# Reshaping a minibinder against the sugar phosphatase YidA

A histidine sits in a loop of the sugar phosphatase YidA, between a glutamate and a tryptophan, and offers a binder a ring to pack against. Our story began there, with a 73-residue minibinder draped across that loop and the neighboring helices. All the structures we will discuss were predicted, and every effect was computed from a modelled interface rather than measured.

The target: MSIPNPSSEYALAAIDIDETLLGPDHKIGRENRRAIERLQSLGCRVVLASGRRHDNMLPYYSELGLDDFVVSSQGARVQHSSTGEVLHRAEIDPASAAELTAEGLARGFAVMHWSGDRVFAQSPSKWIDAYEELTDDPVAFVDLRTLADRPAEKVVWLGDPTLVAATRPEMHDRLTGRFLVTITEHWSLEFNDPKANKRDGVAALARRLGICREAVLAFGDGNNDADLLKWAGMGVAMPHGRPSAHAAARLIAPSGDPESAMARGVATVLRRLEGVMVP

The starting binder: MTREEKRKAAYDLMADHFKEEIGMSDEDVKKLMKYLKDMRGGDNEEVAKVRKETWEEIAKEFPQYADKLKKIL

Here is the predicted structure of the unmutated complex.
Amino acid sequence: MSIPNPSSEYALAAIDIDETLLGPDHKIGRENRRAIERLQSLGCRVVLASGRRHDNMLPYYSELGLDDFVVSSQGARVQHSSTGEVLHRAEIDPASAAELTAEGLARGFAVMHWSGDRVFAQSPSKWIDAYEELTDDPVAFVDLRTLADRPAEKVVWLGDPTLVAATRPEMHDRLTGRFLVTITEHWSLEFNDPKANKRDGVAALARRLGICREAVLAFGDGNNDADLLKWAGMGVAMPHGRPSAHAAARLIAPSGDPESAMARGVATVLRRLEGVMVP
Amino acid sequence: MTREEKRKAAYDLMADHFKEEIGMSDEDVKKLMKYLKDMRGGDNEEVAKVRKETWEEIAKEFPQYADKLKKIL
């Protein structure tokens, strides 16, 4: 049995959290919450897709009453919020993660190892403090050598912006074809498996669900959303989003308060499905 | 807490770096900080294009700091 009306058949909506679902106060705006409820009432599954860790995203699932897969760690993991089933995992192998960790420490960086349900680091530092403050994601301190047998969803080197900038081209050249090497904050050099991205994570979910790309609706604002927005049947960029998101999306949500931008995007999409909308 | 308040530590790390290592004034740092989101990296072609164009604007607005800023950005 098909979901409501084929011309309204966005069967899956993938929504970014920061600067998309959340307003400037880091809360889900009332209008964004209503928009999610509207999509669900039309038979569209709603999932969140974020750079955050799986467990860090679960409170938003609880708040929104979502019980579904979570696209976490920039798409490195797609795991069900309640059953724990994992359908996609894009990780750095244990040997490579251990080598990157040892090298980062030897070069004087703070290093984070994203393993299992935790972020681990070697010792406290102002870089780790900035990460925790930015993300509300607590970091556990261990001797990182004890993680040598574990794969990593990502490895992150944190340090002086001049050192990070100087280091990225070298590491990018050395790791071409094996791992992505990205500056995410200017003090942050991130290492990921190439399939750790939101497009591949959401595509894996859509394939598992038997949902074609054309029935996928995506919302985002950042550089890390651009490939997903371009790939989705309907990619919607936030008006405050980056130029790359704007260039990739089919639609830019109408201007207005950032806290309701996603909701305005949903309303625009639903109006364009003229004749299938029930107000 | 606002998003700006939550990003204070990250902002201060970058602002202090520009003031201490390059010698930029507070006013110039505030201007430069507005560009930084467009200087973030990734392999996406549009991101690379925006970064290149943004760098050209930075170098034009801050020619006295361009050589040092190039090493960071």

That histidine was the target's His186. The binder's first helix lay against the target's Trp127, Pro161 and Trp187, its second reached His186 and Arg242, and its third rested near Pro243. Each mutant was built on the best design so far and compared with it.

## L73F

We begin at the binder's tail, where Leu73 only grazed the target's His186. With L73F, predicted affinity increased, and the substitution was kept. Phe73 packed against the histidine, as did the binder's Arg40. A broad aromatic face probably covered that ring better than leucine could.

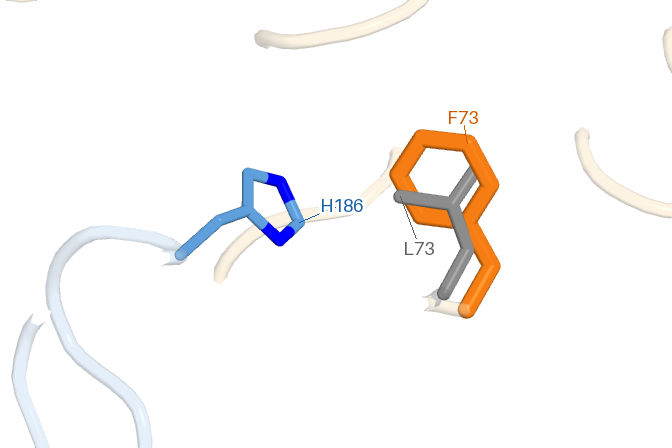
L73F beside the target's His186, with the old side chain in gray, the new one in orange and target residues in blue. These views use one predicted model apiece and draw its polar contacts as dashes; the text follows the consensus of the predictions, so the two can differ.

## H17Y, E46I and V50A

The binder's His17 hydrogen-bonded to the target's Asp160 and Thr162 and touched Pro161. In the third helix, Glu46 lay against Ser244 and Ala247, and Val50 against Pro243. This mutant was a better predicted binder, and all three substitutions went forward.

Tyr17 retained the Pro161 and Thr162 contacts. Ile46 settled among the target's Ala226, Lys230, Ser244 and Ala248, while Ala50 touched both Pro243 and Ser244. Perhaps a nonpolar residue suited this alanine-rich patch and a smaller neighbor let the helix sit closer, though we cannot divide the credit.

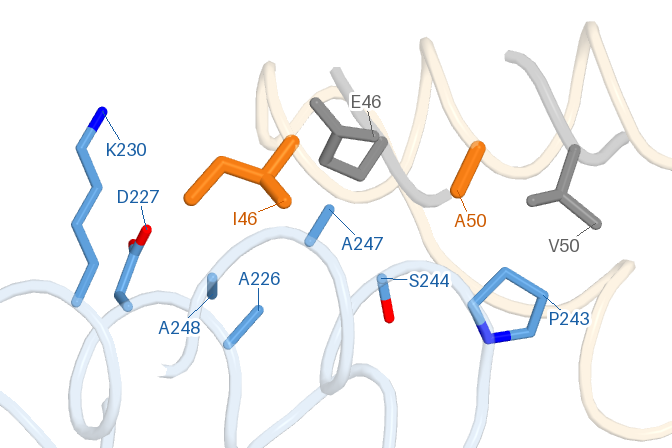
E46I and V50A against the target's Ala226, Lys230, Pro243, Ser244 and Ala248.

## K34Q, G41N and N44Y

On the binder, Lys34 brushed the target's Arg242, Gly41 made a backbone-to-backbone hydrogen bond with Ile183, and Asn44 hydrogen-bonded to Asp227. Predicted affinity fell sharply, so the mutant was dropped. No reliable pose emerged. The loop may have needed glycine's flexibility, or lacked room for tyrosine.

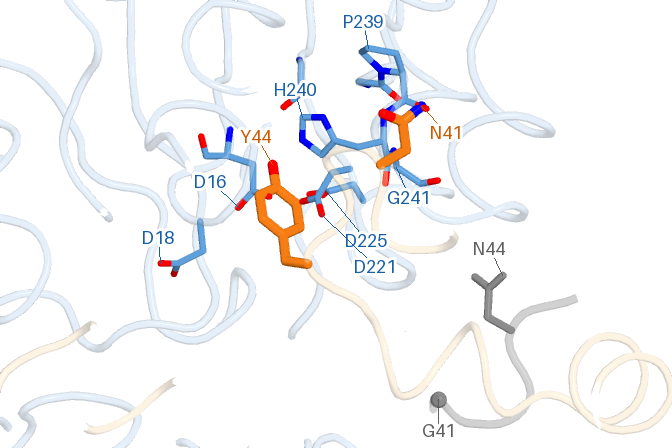
N44Y and G41N laid onto the earlier pose, near the target's Asp16, Asp18, Asp221 and Asp225.

## Y17F, D43E and F73Q

Here the binder's Tyr17 touched Pro161 and Thr162, Asp43 held a salt bridge to Arg168 and a hydrogen bond to His172, and Phe73 covered His186. The mutant badly underperformed in silico and was set aside. Its placement was uncertain, but losing a hydroxyl, lengthening an acid and removing a ring could each have contributed.

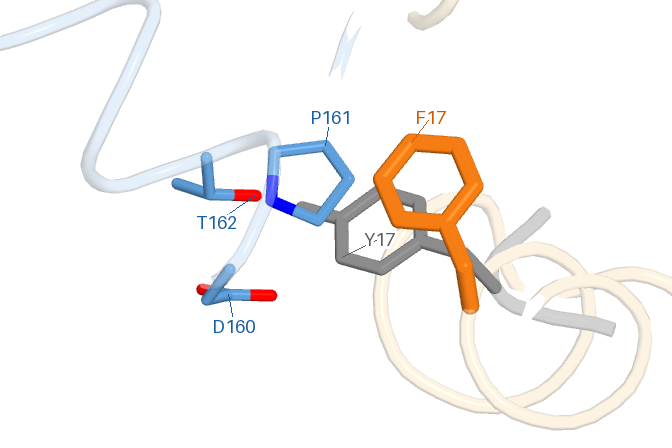
Y17F beside the target's Asp160, Pro161 and Thr162.

## R3Q, N44P and I46K

The binder's Arg3 rested on the target's His26, close to the like-charged Arg52. Asn44 bonded to Asp227, and Ile46 occupied the patch by Lys230. Together these substitutions were expected to hurt severely, and none was kept. The complex had no dependable arrangement. Proline cannot donate a hydrogen bond, and a lysine may have been unwelcome beside Lys230.

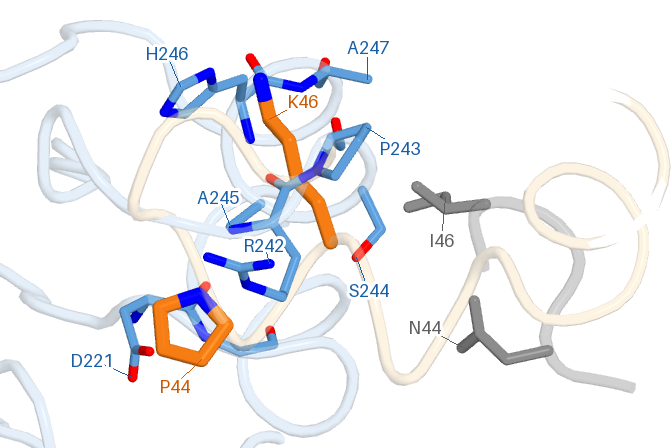
I46K and N44P placed on the earlier pose, near the target's Asp221, Arg242, Pro243 and Ser244.

## I72A

The binder's Ile72 made only glancing contact with the target's Pro161, Thr162, Ala165 and His186. Trimming it to alanine gave a much poorer predicted binder, so isoleucine stayed. Ala72 skimmed the same residues, which explains little. Elsewhere, the binder's Ile46 lost Ala226 and its Arg51 approached the like-charged Arg168. The larger side chain may have supported the binder's own fold.

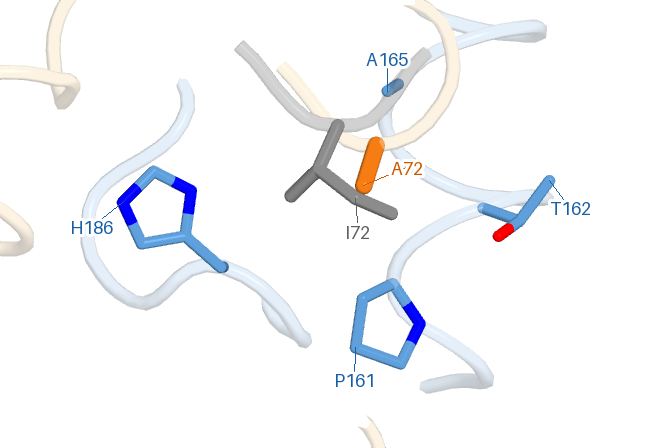
I72A near the target's Pro161, Thr162, Ala165 and His186.

## R7H

At this stage the binder's Arg7 packed on and hydrogen-bonded to the target's His26. Predicted affinity was higher with R7H, which joined the best design so far.

His7 lay against the target's Leu134 and bonded to its backbone, while the backbones of binder residues 8 and 9 gained hydrogen bonds to Glu133. The shorter side chain apparently let this segment nestle against the target helix, offsetting losses such as the salt bridge from the binder's Lys6 to Asp136.

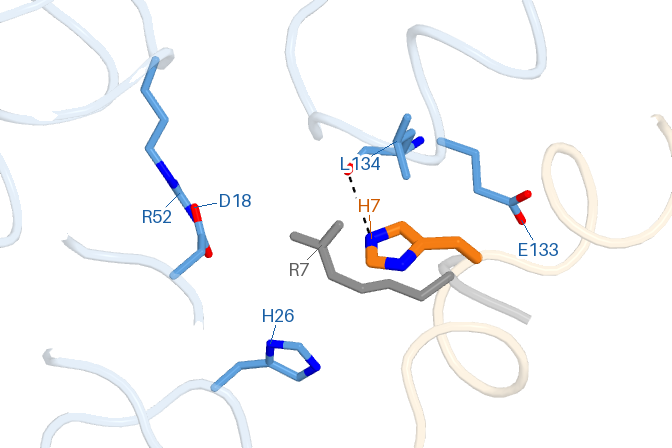
R7H with the target's His26, Glu133 and Leu134.

## M1Q, M39R and D43T

The binder's Met1 and Met39 scarcely reached the target's Pro24 and His186, respectively, while Asp43 engaged Arg168 and His172. This mutant was a far poorer predicted binder and went no further. It could not be placed with confidence. Threonine cannot form aspartate's salt bridge, though either methionine might also have mattered.

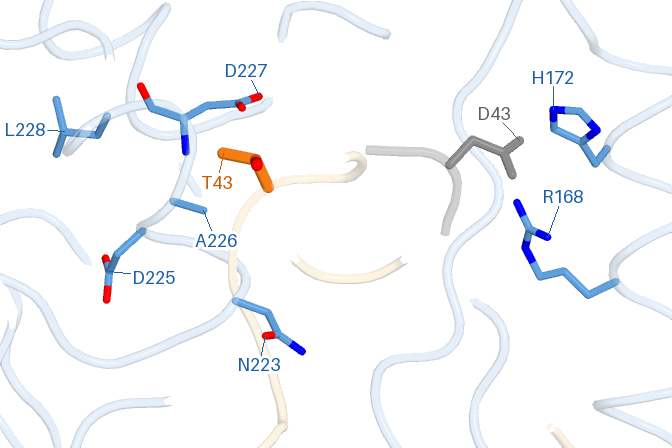
D43T overlaid on the earlier pose, with the target's Arg168, His172 and Asp227.

## A9M, L13I and I72V

The binder's Ala9 touched the target's Ala130 and Glu133; Leu13 lay across Lys126, Trp127, Ala130 and Trp187; and Ile72 now rested on Ala165. The mutant outperformed the best design so far in silico and replaced it.

Met9 extended the packing to Asp129, Ile13 kept both tryptophans, and Val72 met Pro161. Methionine's reach plausibly covered more of the target helix, and valine preserved the branching that alanine had lacked at position 72. No substitution here was tested alone.

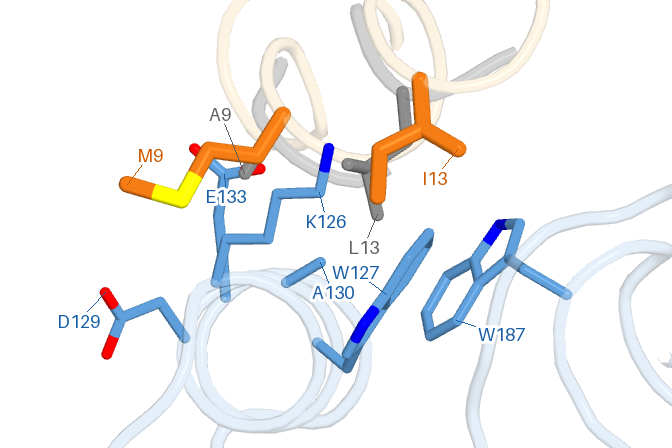
L13I and A9M against the target's Trp127, Asp129, Ala130, Glu133 and Trp187.

## K8Y, L36M and D38S

The binder's Lys8 and Leu36 bonded through their backbones to Glu133 and His186, respectively, and Leu36 also packed on that histidine. Asp38 formed a salt bridge with the target's Arg242 and touched Pro243. Predicted affinity decreased steeply, and we leave this mutant behind.

Tyr8 found no lasting contact, whereas Met36 behaved like leucine. Ser38 hydrogen-bonded to Arg242 and, through its backbone, to Asn223. Giving up the charge pair may have been costly, but the binder's Arg3 also lost its salt bridge to Glu19 and paired with Asp136 instead.

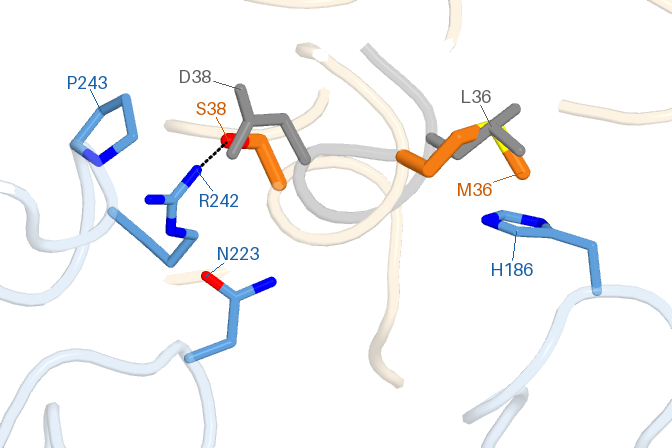
D38S and L36M with the target's His186, Asn223, Arg242 and Pro243.

## K6R, D38S and R40Y

The binder's Lys6, once more paired with Asp136, changed along with two other salt-bridging residues: Asp38, at Arg242, and Arg40, which lay along Thr184, Glu185 and His186 and paired with the glutamate. The combination was expected to hurt greatly and was not retained.

Arg6 spread over Glu133, Leu134 and Asp136, while the binder's His7 lost Leu134. Ser38 bonded as before, and Tyr40 kept arginine's packing and added hydrogen bonds to His186 and Asn223. Those neutral contacts seemingly could not replace the lost salt bridges.

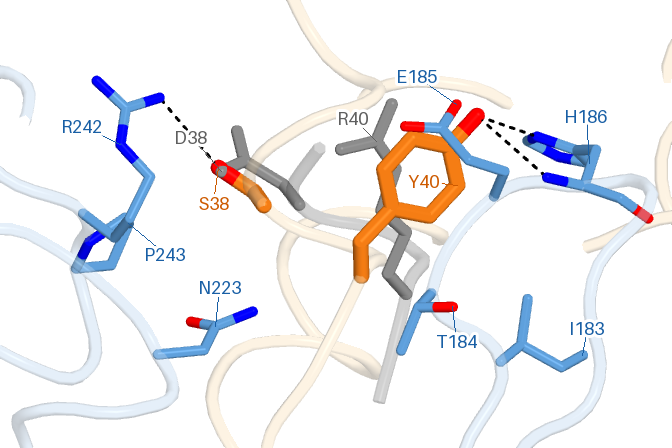
R40Y and D38S beside the target's Thr184, Glu185, His186, Asn223 and Arg242.

## I13M, D38E and R40N

The binder's Ile13 sat against Trp127 and Trp187, with Asp38 and Arg40 paired to Arg242 and Glu185. Predicted affinity was far lower, leaving the best design so far unchanged. No convincing pose was found. Asparagine lacked arginine's charge and reach, and glutamate may have been too long at position 38.

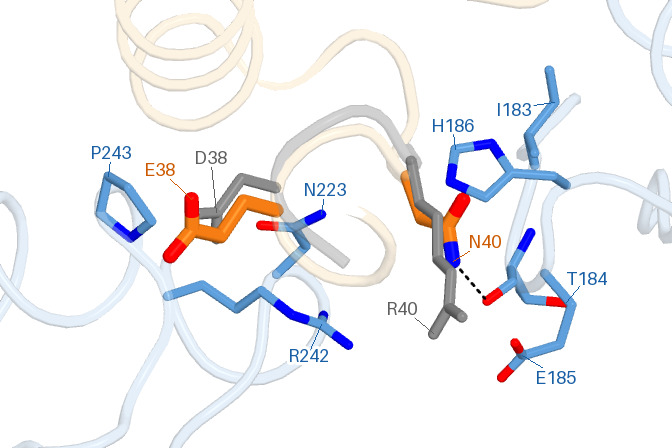
R40N and D38E near the target's Glu185, His186, Arg242 and Pro243.

## L36I

The binder's Leu36 packed on the target's His186 and bonded to it through the backbone. L36I left predicted affinity essentially unchanged, and leucine remained. Ile36 made the same contacts, presumably because a similar nonpolar side chain left the backbone undisturbed.

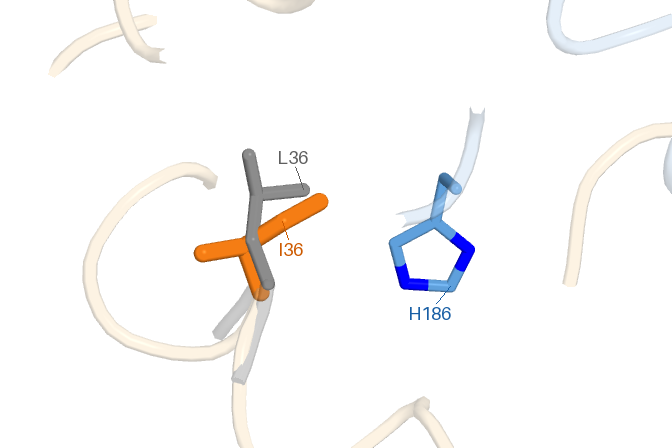
L36I next to the target's His186.

## K37D

The binder's Lys37 lay against the target's Arg242, with a backbone hydrogen bond to Asn223. With its charge reversed, the mutant underperformed heavily in silico and was discarded.

Asp37 kept both contacts but formed no salt bridge with the arginine. Farther away, the binder's His7 lost its bond to Leu134, and Val72 left Pro161. The local contacts do not explain the drop, and an opposite charge nearby was no guarantee of a pairing.

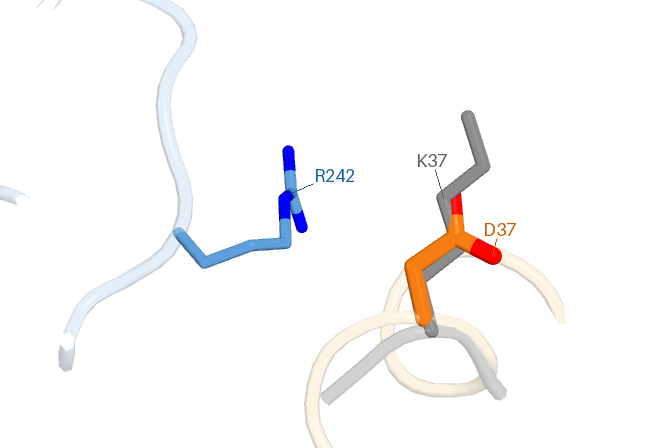
K37D alongside the target's Arg242.

## D38G, V47P and F73W

On the binder, Asp38 paired with Arg242, Val47 packed on Asn223, and Phe73 rested on His186. The result was a much weaker predicted binder, which was not pursued. Its position on the target was unresolved. Glycine removed a charge, proline could have disrupted the third helix, and tryptophan may have been too large.

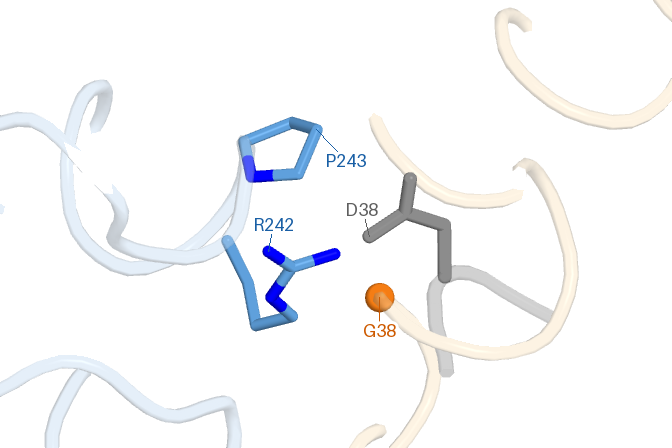
D38G set on the earlier pose, by the target's Arg242 and Pro243.

## A50S

The binder's Ala50 fitted against the target's Pro243 and Ser244. Adding a hydroxyl with A50S lowered predicted affinity dramatically, so alanine stayed. Without a trustworthy pose we can only infer a reason: this close contact, which had accepted valine and alanine, may have offered a polar group no partner.

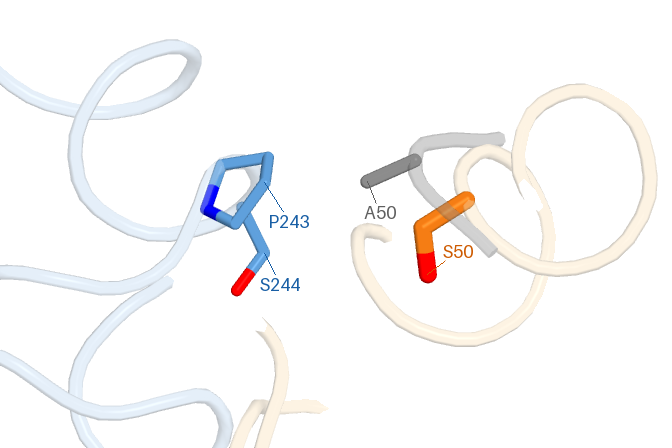
A50S superimposed on the earlier pose, against the target's Pro243 and Ser244.

## R3Y, Y17L and R40I

The binder's Arg3 and Arg40 formed salt bridges with the target's Glu19 and Glu185, while Tyr17 packed on Pro161 and bonded to Thr162. In silico, this mutant fell far short and was rejected. No clear binding mode appeared, perhaps because it surrendered those charge pairs and the hydrogen bond together.

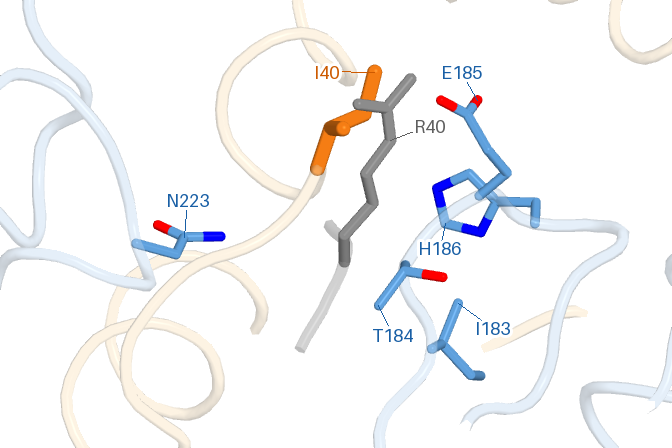
R40I mapped onto the earlier pose, along the target's Thr184, Glu185 and His186.

## The design that emerged

The best design overall carried R7H, A9M, L13I, H17Y, E46I, V50A, I72V and L73F. Its predicted affinity was far higher than the starting binder's, and its interface was modelled with confidence.

Its sequence: MTREEKHKMAYDIMADYFKEEIGMSDEDVKKLMKYLKDMRGGDNEIVAKARKETWEEIAKEFPQYADKLKKVF

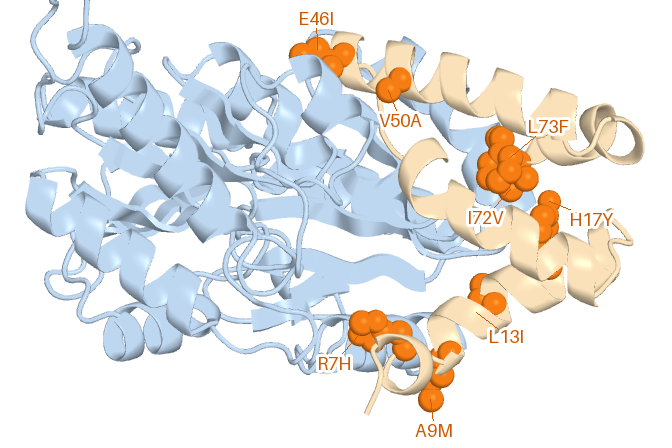
The final complex, with the target in pale blue, the binder in pale orange and side chains that differ from the start as orange spheres.

## What YidA wants from a binder

The predictions favored well-fitted packing surrounded by specific polar contacts. Single substitutions gave the clearest lessons: phenylalanine at binder position 73 against the target's His186, histidine at 7 against Leu134, alanine over serine at 50 against Pro243, and more bulk than alanine at 72. Position 36 accepted leucine or isoleucine, while 37 preferred lysine to aspartate.

Grouped substitutions suggested nonpolar side chains at binder positions 9 and 13 along the target's Ala130 and tryptophans, and at 46 near Ala226 and Ala248. Position 17 suited a ring that could pack on Pro161 and hydrogen-bond to Thr162. The binder's Met14, never varied, also packed on Pro161, His186 and Trp187.

Finally, the predictions favored keeping the binder's Arg3, Lys6, Asp38, Arg40 and Asp43 opposite the target's Glu19, Asp136, Arg242, Glu185 and Arg168, respectively, along with Gly41 and Asn44 in the central loop. Every mutant that altered these residues was a far poorer predicted binder, although each carried other substitutions too. With that caveat, the changes to avoid were those that neutralized these charges, crowded the loop, or put proline into it or the helix that followed.